# Side-chain changes in a minibinder for a bacterial nucleotidyltransferase domain-containing protein

The target is a bacterial nucleotidyltransferase domain-containing protein.

Target sequence: MDEKSNQLNILLKRVVDEIRITPSMLDKAESSYQAVGQWLTDGIPDATITPQGSINLGTTIKPVSDIDDYDIDLVCLLKNSQNYEPKTIKHKVGNRLKENRRYLTKINEEGEGKRCWKMQYDEFHMDILPCVPKTEYIEPFSTEIRLTHKISSNVYEDRFSNPYGYKKWFESRMKEILKIEKDAYAKKNNIRVEDVPTFRVCTPLQMAIQLLKRHRDICFEHDSDNSPISVIITTLAAKAYNGEENLYLAICNILNHMEEYIEIRDGIYWIANPVSEEENFADKWQIYPERKYAFYEWLKKAKRDFITLSTNTAGIDSVASELEKILGVAPVKRAVKKYANDMYKARVNGKLYASGLTGGLTTKKSSDSTLVKKHNFYGK

Starting binder sequence: NEIEREIEILKIILMEIIEIAYKVYEFGKENGLNKEAKKIRDELEEIYLIVMREFAKLERELKKQ

Backbone model:
């Protein structure tokens, strides 16, 4: 079991490397939103732009289809405009964007969303969510914001949110491992630890969420209306995560315990925002019960698909075949190829061990493992 | 008292909206009209969210008392 879990840990990390957005894609996205932020600040001096959602948390994945774009969500905070009405706030940001010919073109393709201005880029959609402080905005003490929400052409209303608080809560669920990963990144890149964004590192919690989101995307490829929303998966996974360093053990524990954090309050299914307890991420399940049914069915399938990997004794090709069905053929094939190459290098260097208990392969020496000898052409 | 009574009225309205939405969902499923049923439920959602926000507002006011 431990040796199989170590094998699956390595293999699944290789799969994550193939499904997450690359450092180059992150660089392009970051450069793009920094340029938009500078443009906004040049015309609205108290405006700042910061990431929200999966970019902010480091859980973004590539689309299943190469022709699809991924989304990046950004808040545009107007620090000194909290006394303005929602419509005024939204159009102040939208009008400033439209003053730039490039951004006007990008907006004209996508237009005004309910809470955002949408801009089309080559590989991604940029959603810019105008907001103001709810009261005052002072990190880390007071970070609630008031977003704008379009009801109809002339009717707008407030929506409260706390992206900074949510990020801090999310980071607290992986505090020690996050620190280790940031320290390593800072050393490798010769920068201060304080300057390392969470989206530049890879923790078992982040990677587990990426695997679960890919599993969801495959499962609901032809039924996207019923696809569980990412904030539900992220919130439940982070609540369930118990600090495991092994990715396979982490995802199995998450899947076994996610359901425990779904409450029923007066017959209403409730997944509370950890930083705003009155917000229910499952609120639409009341009107769209098929989405609730789809979530529980997905969870059953995800449990079966991931937990039973440890019982597969037919070797890596059989495990790879199972993973291809649930996480995508191309990325899994690339991951398995890299995994096999790593195991070959370990065997040549005399560091590959076979477990005496499970028959699994590992590069970690233990009292229950046996060194796999290098191939010997002298025979016998 | 007055806030508590308003909260109870809003709970009743929410439960009625939920029941209607469920009946519309079942009708659509049974008759192959899932798209039509969803369109009706999209409108019910708008009403539900309005009532739910007022309910949440009143609950916060009650906790302050």
């Amino acid at each position: 079991m431990d040796e199989k879990s170590n094998q699956l840990n390595i293999l699944l990390k290789r799969v994550v490397d193939e499904i997450r957005i690359t450092p180059s894609m992150l660089d392009k996205a970051e450069s793009s939103y920094q340029a938009v932020g500078q443009w906004l600040t040049d015309g609205i001096p108290d405006a700042t732009i910061t990431p929200q959602g999966s970019i902010n948390l480091g859980t973004t994945i590539k689309p299943v289809s190469d022709i699809d774009d991924y989304d990046i969500d950004l808040v545009c905070l107007l620090k000194n405009s909290q006394n303005y009405e929602p419509k005024t706030i939204k159009h102040k940001v939208g009008n400033r964007l439209k003053e730039n010919r490039r951004y006007l073109t990008k907006i004209n393709e996508e237009g005004e969303g309910k809470r955002c201005w949408k801009m089309q880029y080559d590989e991604f959609h940029m959603d810019i969510l105008p907001c103001v402080p709810k009261t005052e905005y002072i990190e880390p003490f007071s970070t609630e914001i008031r977003l704008t929400h379009k009801i109809s052409s002339n009717v707008y209303e407030d929506r409260f949110s706390n992206p900074y608080g949510y990020k801090k809560w999310f980071e607290s669920r992986m505090k020690e491992i996050l620190k280790i990963e940031k320290d390593a990144y800072a050393k490798k890149n010769n920068i201060r630890v304080e300057d390392v964004p969470t989206f530049r590192v890879c923790t078992p919690l982040q990677m587990a969420i990426q695997l679960l989101k890919r599993h969801r995307d495959i499962c609901f490829e032809h039924d996207s209306d019923n696809s569980p929303i990412s904030v539900i998966i992220t919130t439940l996974a982070a609540k369930a995560y118990n600090g495991e360093e092994n990715l396979y053990l982490a995802i199995c524990n998450i899947l076994n315990h996610m359901e425990e954090y779904i409450e029923i309050r007066d017959g209403i299914y409730w997944i509370a925002n950890p930083v705003s307890e009155e917000e229910n991420f499952a609120d639409k399940w009341q009107i769209y019960p098929e989405r609730k049914y789809a979530f529980y069915e997905w969870l059953k399938k995800a449990k079966r698909d991931f937990i039973t990997l440890s019982t597969n004794t037919a070797g890596i090709d059989s495990v790879a075949s199972e993973l291809e069905k649930i996480l995508g053929v191309a990325p899994v094939k690339r991951a398995v190829k890299k995994y096999a190459n790593d195991m070959y290098k370990a065997r040549v260097n005399g560091k590959l061990y076979a477990s005496g208990l499970t028959g699994g392969l590992t590069t970690k020496k233990s009292s229950d493992s046996t060194l796999v000898k290098k191939h010997n052409f002298y025979g016998k | 008292n007055e806030i508590e009574r308003e909260i109870e009225i809003l709970k009743i309205i929410l439960m009625e909206i939920i029941e209607i939405a469920y009946k519309v969902y079942e009708f659509g499923k049974e008759n192959g009209l899932n798209k039509e049923a969803k369109k009706i439920r999209d409108e019910l959602e708008e009403i539900y969210l309005i009532v739910m926000r007022e309910f949440a507002k009143l609950e916060r006011e009650l906790k302050k008392q």

All structures and binding outcomes described here are computed predictions, not measurements.

## Design 1: Ile17→Lys

Ile17→Lys, in the binder's first helix, is predicted to impair binding severely. Ile17 only grazes target Ile287, yet with lysine in its place the binder cannot be reliably positioned. So light a contact hardly explains the result; a charge may be poorly tolerated beside the hydrophobic target residue, or may disturb the binder's own packing. The starting design is kept.

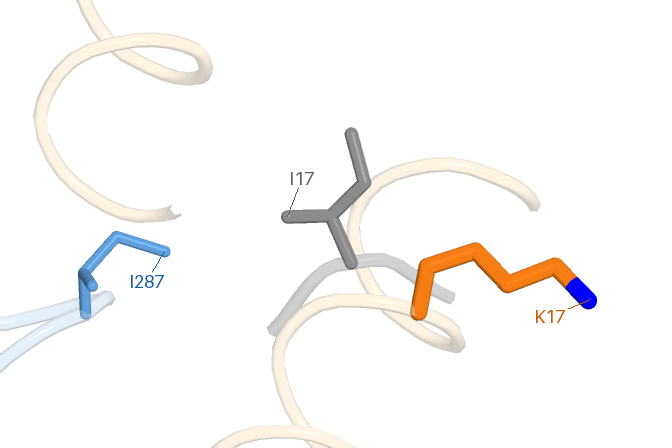
Ile17→Lys near target Ile287, with the variant laid onto the earlier pose; in close-ups the old side chain is gray, the new one orange and target residues blue. In every panel, a dashed line is a polar contact in that particular model; the text counts only contacts that most of the models share.

## Design 2: Met15→Asn + Glu45→Tyr

Met15→Asn + Glu45→Tyr comes out far ahead in the prediction and becomes the best design so far. In the second helix, Glu45 lies against target Lys284, Ile287 and Tyr288, with a salt bridge to Lys284 and a hydrogen bond to Tyr288. Tyr45 gives up those bonds but keeps the packing, extends it to target Asp283 and forms a hydrogen bond there. An aromatic ring with a polar tip plausibly suits this mixed surface.

In the first helix, Met15 has no persistent target contact, while Asn15 brushes target Asp266 and Gly267. Elsewhere, binder Arg60 gains a salt bridge to target Glu278, and binder Arg53 loses one to target Glu157. The contacts point toward Tyr45, but neither mutation is tested alone. Both are carried forward.

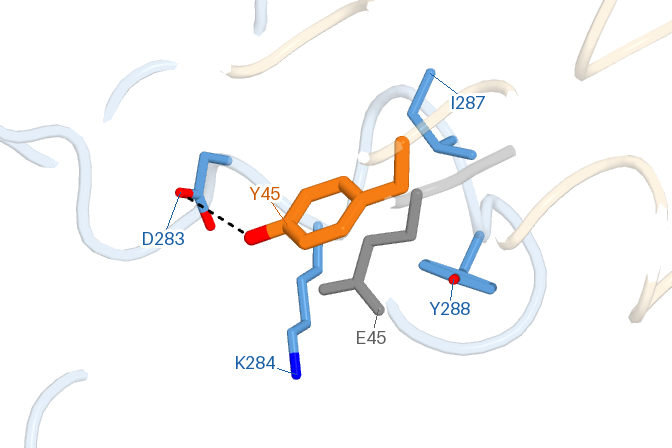
Glu45→Tyr with target Asp283, Lys284, Ile287 and Tyr288.

## Design 3: Lys11→Arg + Tyr22→Trp

The predicted effect of Lys11→Arg + Tyr22→Trp, both in the first helix, is negative. Arg11 preserves the lysine's packing and salt bridge with target Asp266. Whereas Tyr22 skims target Pro289 and Tyr293, Trp22 rests against Pro289 and Lys292 and forms a hydrogen bond to the backbone of Gln286. Binder Arg41, however, loses its packing against target Ile287. The larger ring may gain local contacts at the expense of the neighboring fit, although Arg11 could also contribute. Neither mutation is kept.

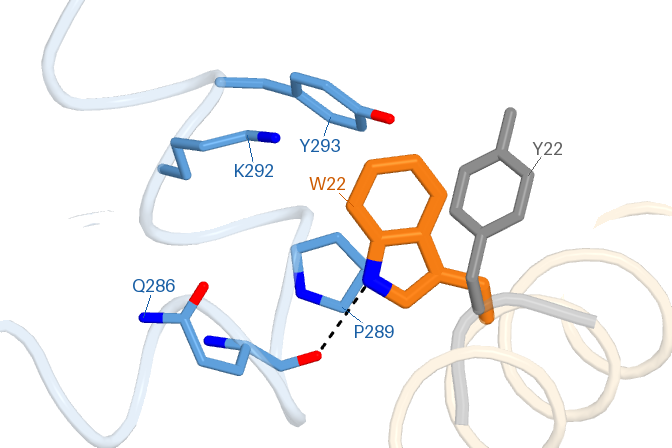
Tyr22→Trp with target Gln286, Pro289, Lys292 and Tyr293.

## Design 4: Asp42→Tyr

Asp42→Tyr is strongly disfavored by the calculation. From the second helix, Asp42 forms a hydrogen bond to target Tyr288; the tyrosine variant has no dependable bound arrangement. A short carboxylate is a good hydrogen-bond acceptor, and a long aromatic side chain probably cannot reproduce its geometry. Asp42 stays.

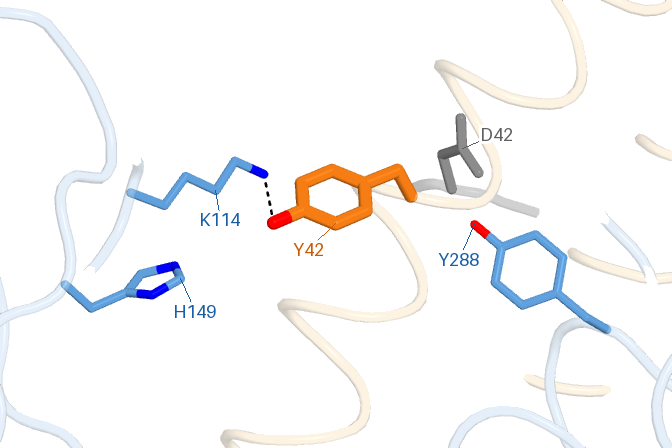
Asp42→Tyr with target Lys114, His149 and Tyr288.

## Design 5: Arg41→Leu + Tyr48→Phe

With Arg41→Leu + Tyr48→Phe in the second helix, the binder falls behind the best design so far in the prediction. Arg41 lies along target Ile287 and Tyr288, donates a hydrogen bond to the Ile287 backbone and forms a salt bridge with Glu290. Leucine retains only the packing. Phe48 keeps the tyrosine's contacts with target Asp283, Gln286 and Ile287 and adds Ile268. Losing the arginine's polar interactions seems the likelier cost, though the two effects are not separated. Both mutations are dropped.

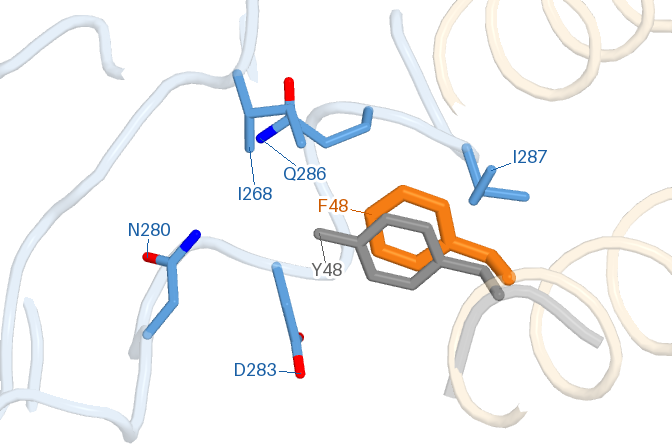
Tyr48→Phe with target Ile268, Asn280, Asp283, Gln286 and Ile287.

## Design 6: Phe55→Lys

Phe55→Lys is predicted to improve binding. Phe55, in the second helix, makes no lasting contact with the target, and Lys55 only just reaches target Asp266. That contact explains little by itself. A positive charge near the acidic loop residue may help, as may replacing a hydrophobic ring that has no partner on the target. Lys55 joins Asn15 and Tyr45 in the best design so far.

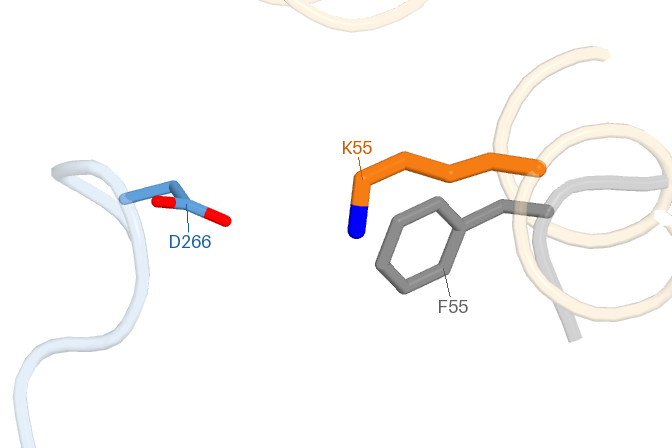
Phe55→Lys with target Asp266.

## Design 7: Tyr48→Thr + Lys63→Ile

Tyr48→Thr + Lys63→Ile has a large negative predicted effect and is not adopted. Tyr48 covers target Gln286 and Ile287, whereas the shorter threonine reaches only Ile287. Position 63, near the end of the binder's second helix, has no regular target contact as either residue. The lost aromatic surface is the more evident explanation, and β-branched threonine is also a poor helix former, but an effect of Ile63 cannot be excluded.

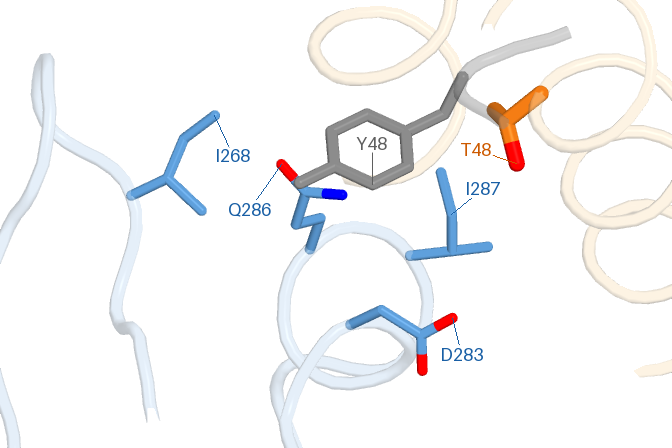
Tyr48→Thr with target Ile268, Asp283, Gln286 and Ile287.

## Design 8: Tyr22→Met + Tyr25→Lys

The calculation heavily disfavors Tyr22→Met + Tyr25→Lys in the first helix. Met22 settles against target Ile287 and Pro289, where Tyr22 makes only glancing contact with Pro289 and Tyr293. Tyr25 spreads across target Pro289, Glu290 and Tyr293, and Lys25 exchanges all that packing for a salt bridge to Glu290. An ion pair on a flexible side chain may be poor compensation for a broad ring contact, although Met22 may share responsibility. Both tyrosines are retained.

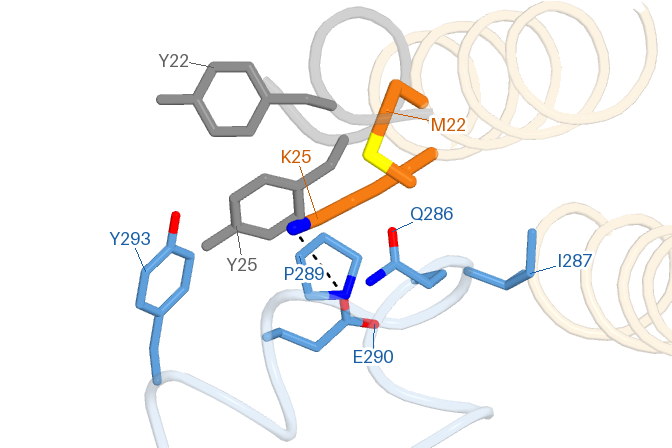
Tyr22→Met + Tyr25→Lys with target Gln286, Ile287, Pro289, Glu290 and Tyr293.

## Design 9: Met52→Phe + Ala56→Tyr

Met52→Phe + Ala56→Tyr, in the second helix, is predicted to impair binding. Phe52 sits against target Trp270, as methionine does. Ala56 has no consistent target partner, while Tyr56 leans on target Glu278, and the salt bridge between that glutamate and binder Arg60 disappears. The added ring may displace a useful charge pair, or rigid phenylalanine may fit less well than flexible methionine. The best design so far is unchanged.

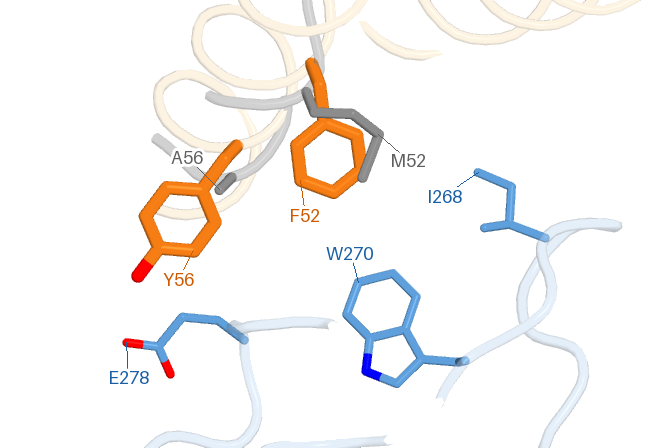
Met52→Phe + Ala56→Tyr with target Ile268, Trp270 and Glu278.

## Design 10: Ile18→Tyr

Ile18→Tyr comes out far behind in the prediction. Either side chain reaches from the first helix to target Ile268 and Gln286, so the visible differences lie elsewhere. Binder Lys11 loses its packing against target Asp266, binder Tyr48 its packing against target Gln286, and binder Arg60 its salt bridge to target Glu278. Binder Arg53 regains its salt bridge to target Glu157. Such scattered changes suggest that the bulky ring shifts how the binder is seated. Ile18 is kept.

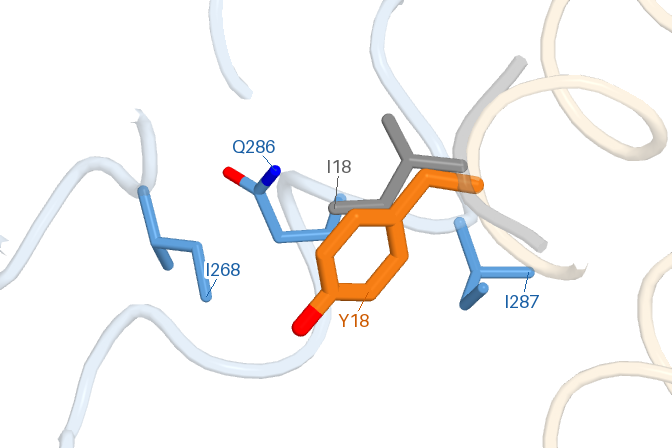
Ile18→Tyr with target Ile268, Gln286 and Ile287.

## Design 11: Ile18→Leu

For Ile18→Leu, the predicted effect is strongly negative. Leucine maintains contact with target Gln286 but loses Ile268. Since the two isomers have the same volume and similar hydrophobicity, shape appears to matter. Tyrosine reaches Ile268 and also fares badly, so isoleucine's advantage may be that it makes this contact without disturbing others. It remains in place.

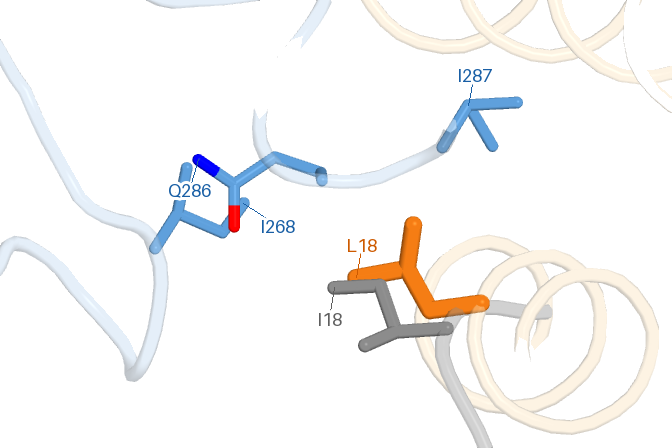
Ile18→Leu with target Ile268, Gln286 and Ile287.

## Design 12: Arg41→Ile + Leu49→Gln

Arg41→Ile + Leu49→Gln is predicted to impair binding greatly and is set aside. The variant has no reliable placement, so its contacts cannot be read. Isoleucine's side chain cannot supply the arginine's hydrogen bond to the target Ile287 backbone or its salt bridge to Glu290. Leu49, also in the second helix, has only marginal contact with target Asp283, but a polar replacement might weaken packing within the binder. Either mutation could account for the result.

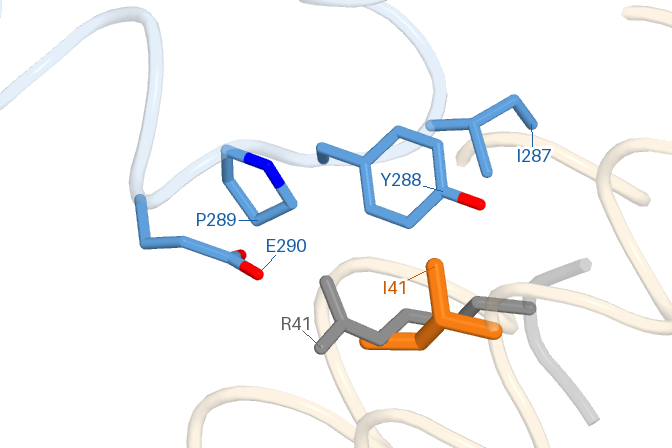
Arg41→Ile with target Ile287, Tyr288, Pro289 and Glu290.

## Design 13: Asp42→Trp

The prediction puts Asp42→Trp far behind the best design so far. A hydrogen bond to target Tyr288 persists, but it now involves the backbone, and binder Lys38 gains a salt bridge to target Asp225. These contacts do not readily explain so large a setback. Together with the tyrosine variant, the result suggests that position 42 needs a small hydrogen-bond acceptor, a negative charge, or both. The aspartate is retained.

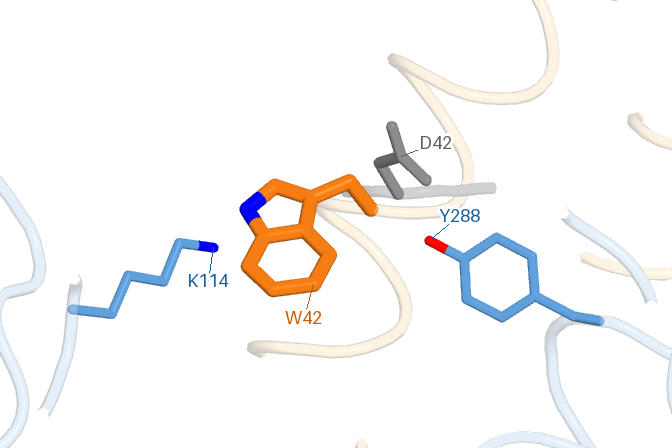
Asp42→Trp with target Lys114 and Tyr288.

## Design 14: Tyr45→Phe + Lys55→Arg

Tyr45→Phe + Lys55→Arg is sharply disfavored by the calculation. Phe45 keeps the ring contacts with target Asp283, Lys284, Ile287 and Tyr288, but without a hydroxyl it loses the hydrogen bond to Asp283. Arg55 turns the lysine's faint contact with target Asp266 into a salt bridge. Covering a carboxylate without offering it a hydrogen bond is generally costly, which makes the missing hydroxyl a plausible cause, although Arg55 is not tested separately. Neither mutation is carried forward.

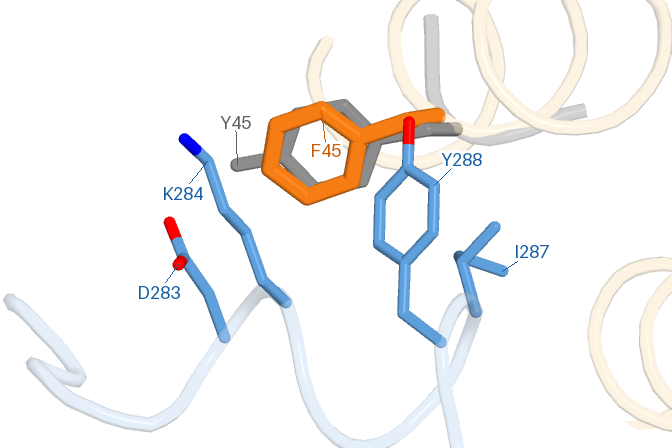
Tyr45→Phe with target Asp283, Lys284, Ile287 and Tyr288.

## Design 15: Lys11→Asp + Arg53→Gln

Lys11→Asp + Arg53→Gln trails by a wide margin in the prediction. Lys11 lies against target Asp266 and forms a salt bridge with it; Asp11, now carrying the same charge as that residue, makes no stable target contact. Gln53 removes the positive charge that Arg53 holds near target Arg159, but meets Glu157 and Arg159 only lightly. Binder Met52 also loses its contact with target Trp270, and binder Arg60 its salt bridge to target Glu278. These losses apparently outweigh any relief of repulsion, and the pair is discarded.

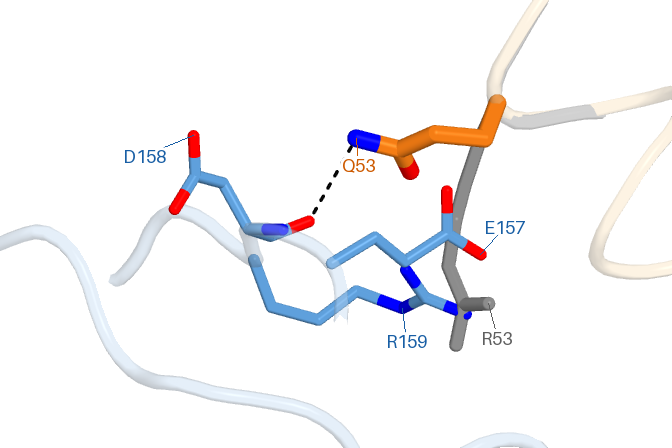
Arg53→Gln with target Glu157, Asp158 and Arg159, the old binder laid onto the new pose.

## Design 16: Arg41→Trp

Arg41→Trp has a strongly negative predicted effect, and no trustworthy bound structure emerges. Tryptophan offers ample surface for target Ile287 and Tyr288, but lacks arginine's flexibility and the charge that pairs with target Glu290. As with the leucine and isoleucine variants, hydrophobic surface seems an inadequate substitute. Arg41 stays.

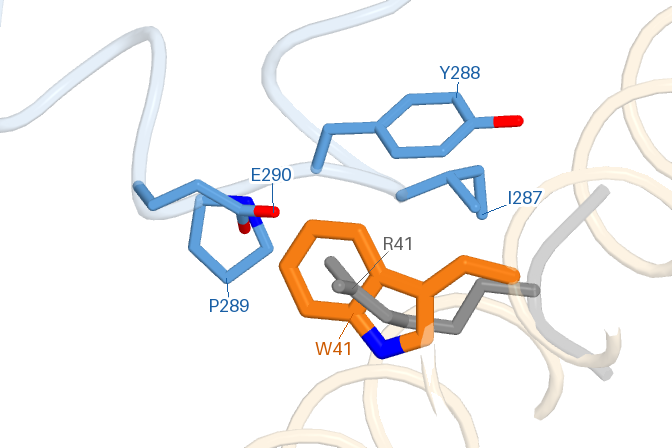
Arg41→Trp with target Ile287, Tyr288, Pro289 and Glu290, the variant laid onto the earlier pose.

## Met15→Asn + Glu45→Tyr + Phe55→Lys

The best design overall is design 6, which carries Met15→Asn + Glu45→Tyr + Phe55→Lys. It comes out far ahead of the starting binder in the prediction, and its interface is modelled with confidence.

Final binder sequence: NEIEREIEILKIILNEIIEIAYKVYEFGKENGLNKEAKKIRDELYEIYLIVMREKAKLERELKKQ

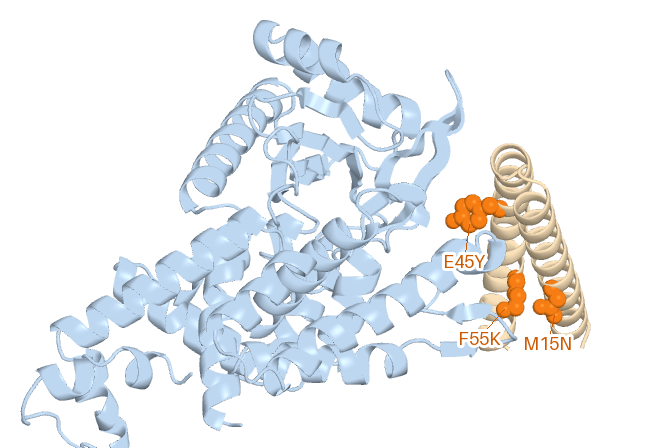
The final complex, with the target pale blue, the binder pale orange and the side chains from Met15→Asn + Glu45→Tyr + Phe55→Lys as orange spheres.

## What this target wants from a binder

The predictions favor a binder that covers the largely helical target stretch from Asp283 to Tyr293, combining packing with well-placed polar groups. On the binder's second helix, this means arginine at 41 for the target's Ile287 backbone and Glu290, aspartate at 42 for Tyr288, and tyrosine at 45 for Asp283 and its neighbors. On the first helix, isoleucine is preferred at 18, against target Ile268 and Gln286. Aromatic rings at binder positions 25 and 48 also appear useful, though their evidence, like that for Tyr45, comes from paired mutations.

Around this center, the favored design pairs binder Lys11 with target Asp266, binder Arg60 with target Glu278, and binder Met52 with target Trp270. Lysine is preferred to phenylalanine at binder position 55.

In the binder, the predictions disfavor lysine at 17, leucine or tyrosine at 18, hydrophobic replacements at 41 and large aromatics at 42; an acid at 11 is probably also best avoided. A new salt bridge or extra ring contact is no assurance of better predicted binding when an existing interaction is lost along with it.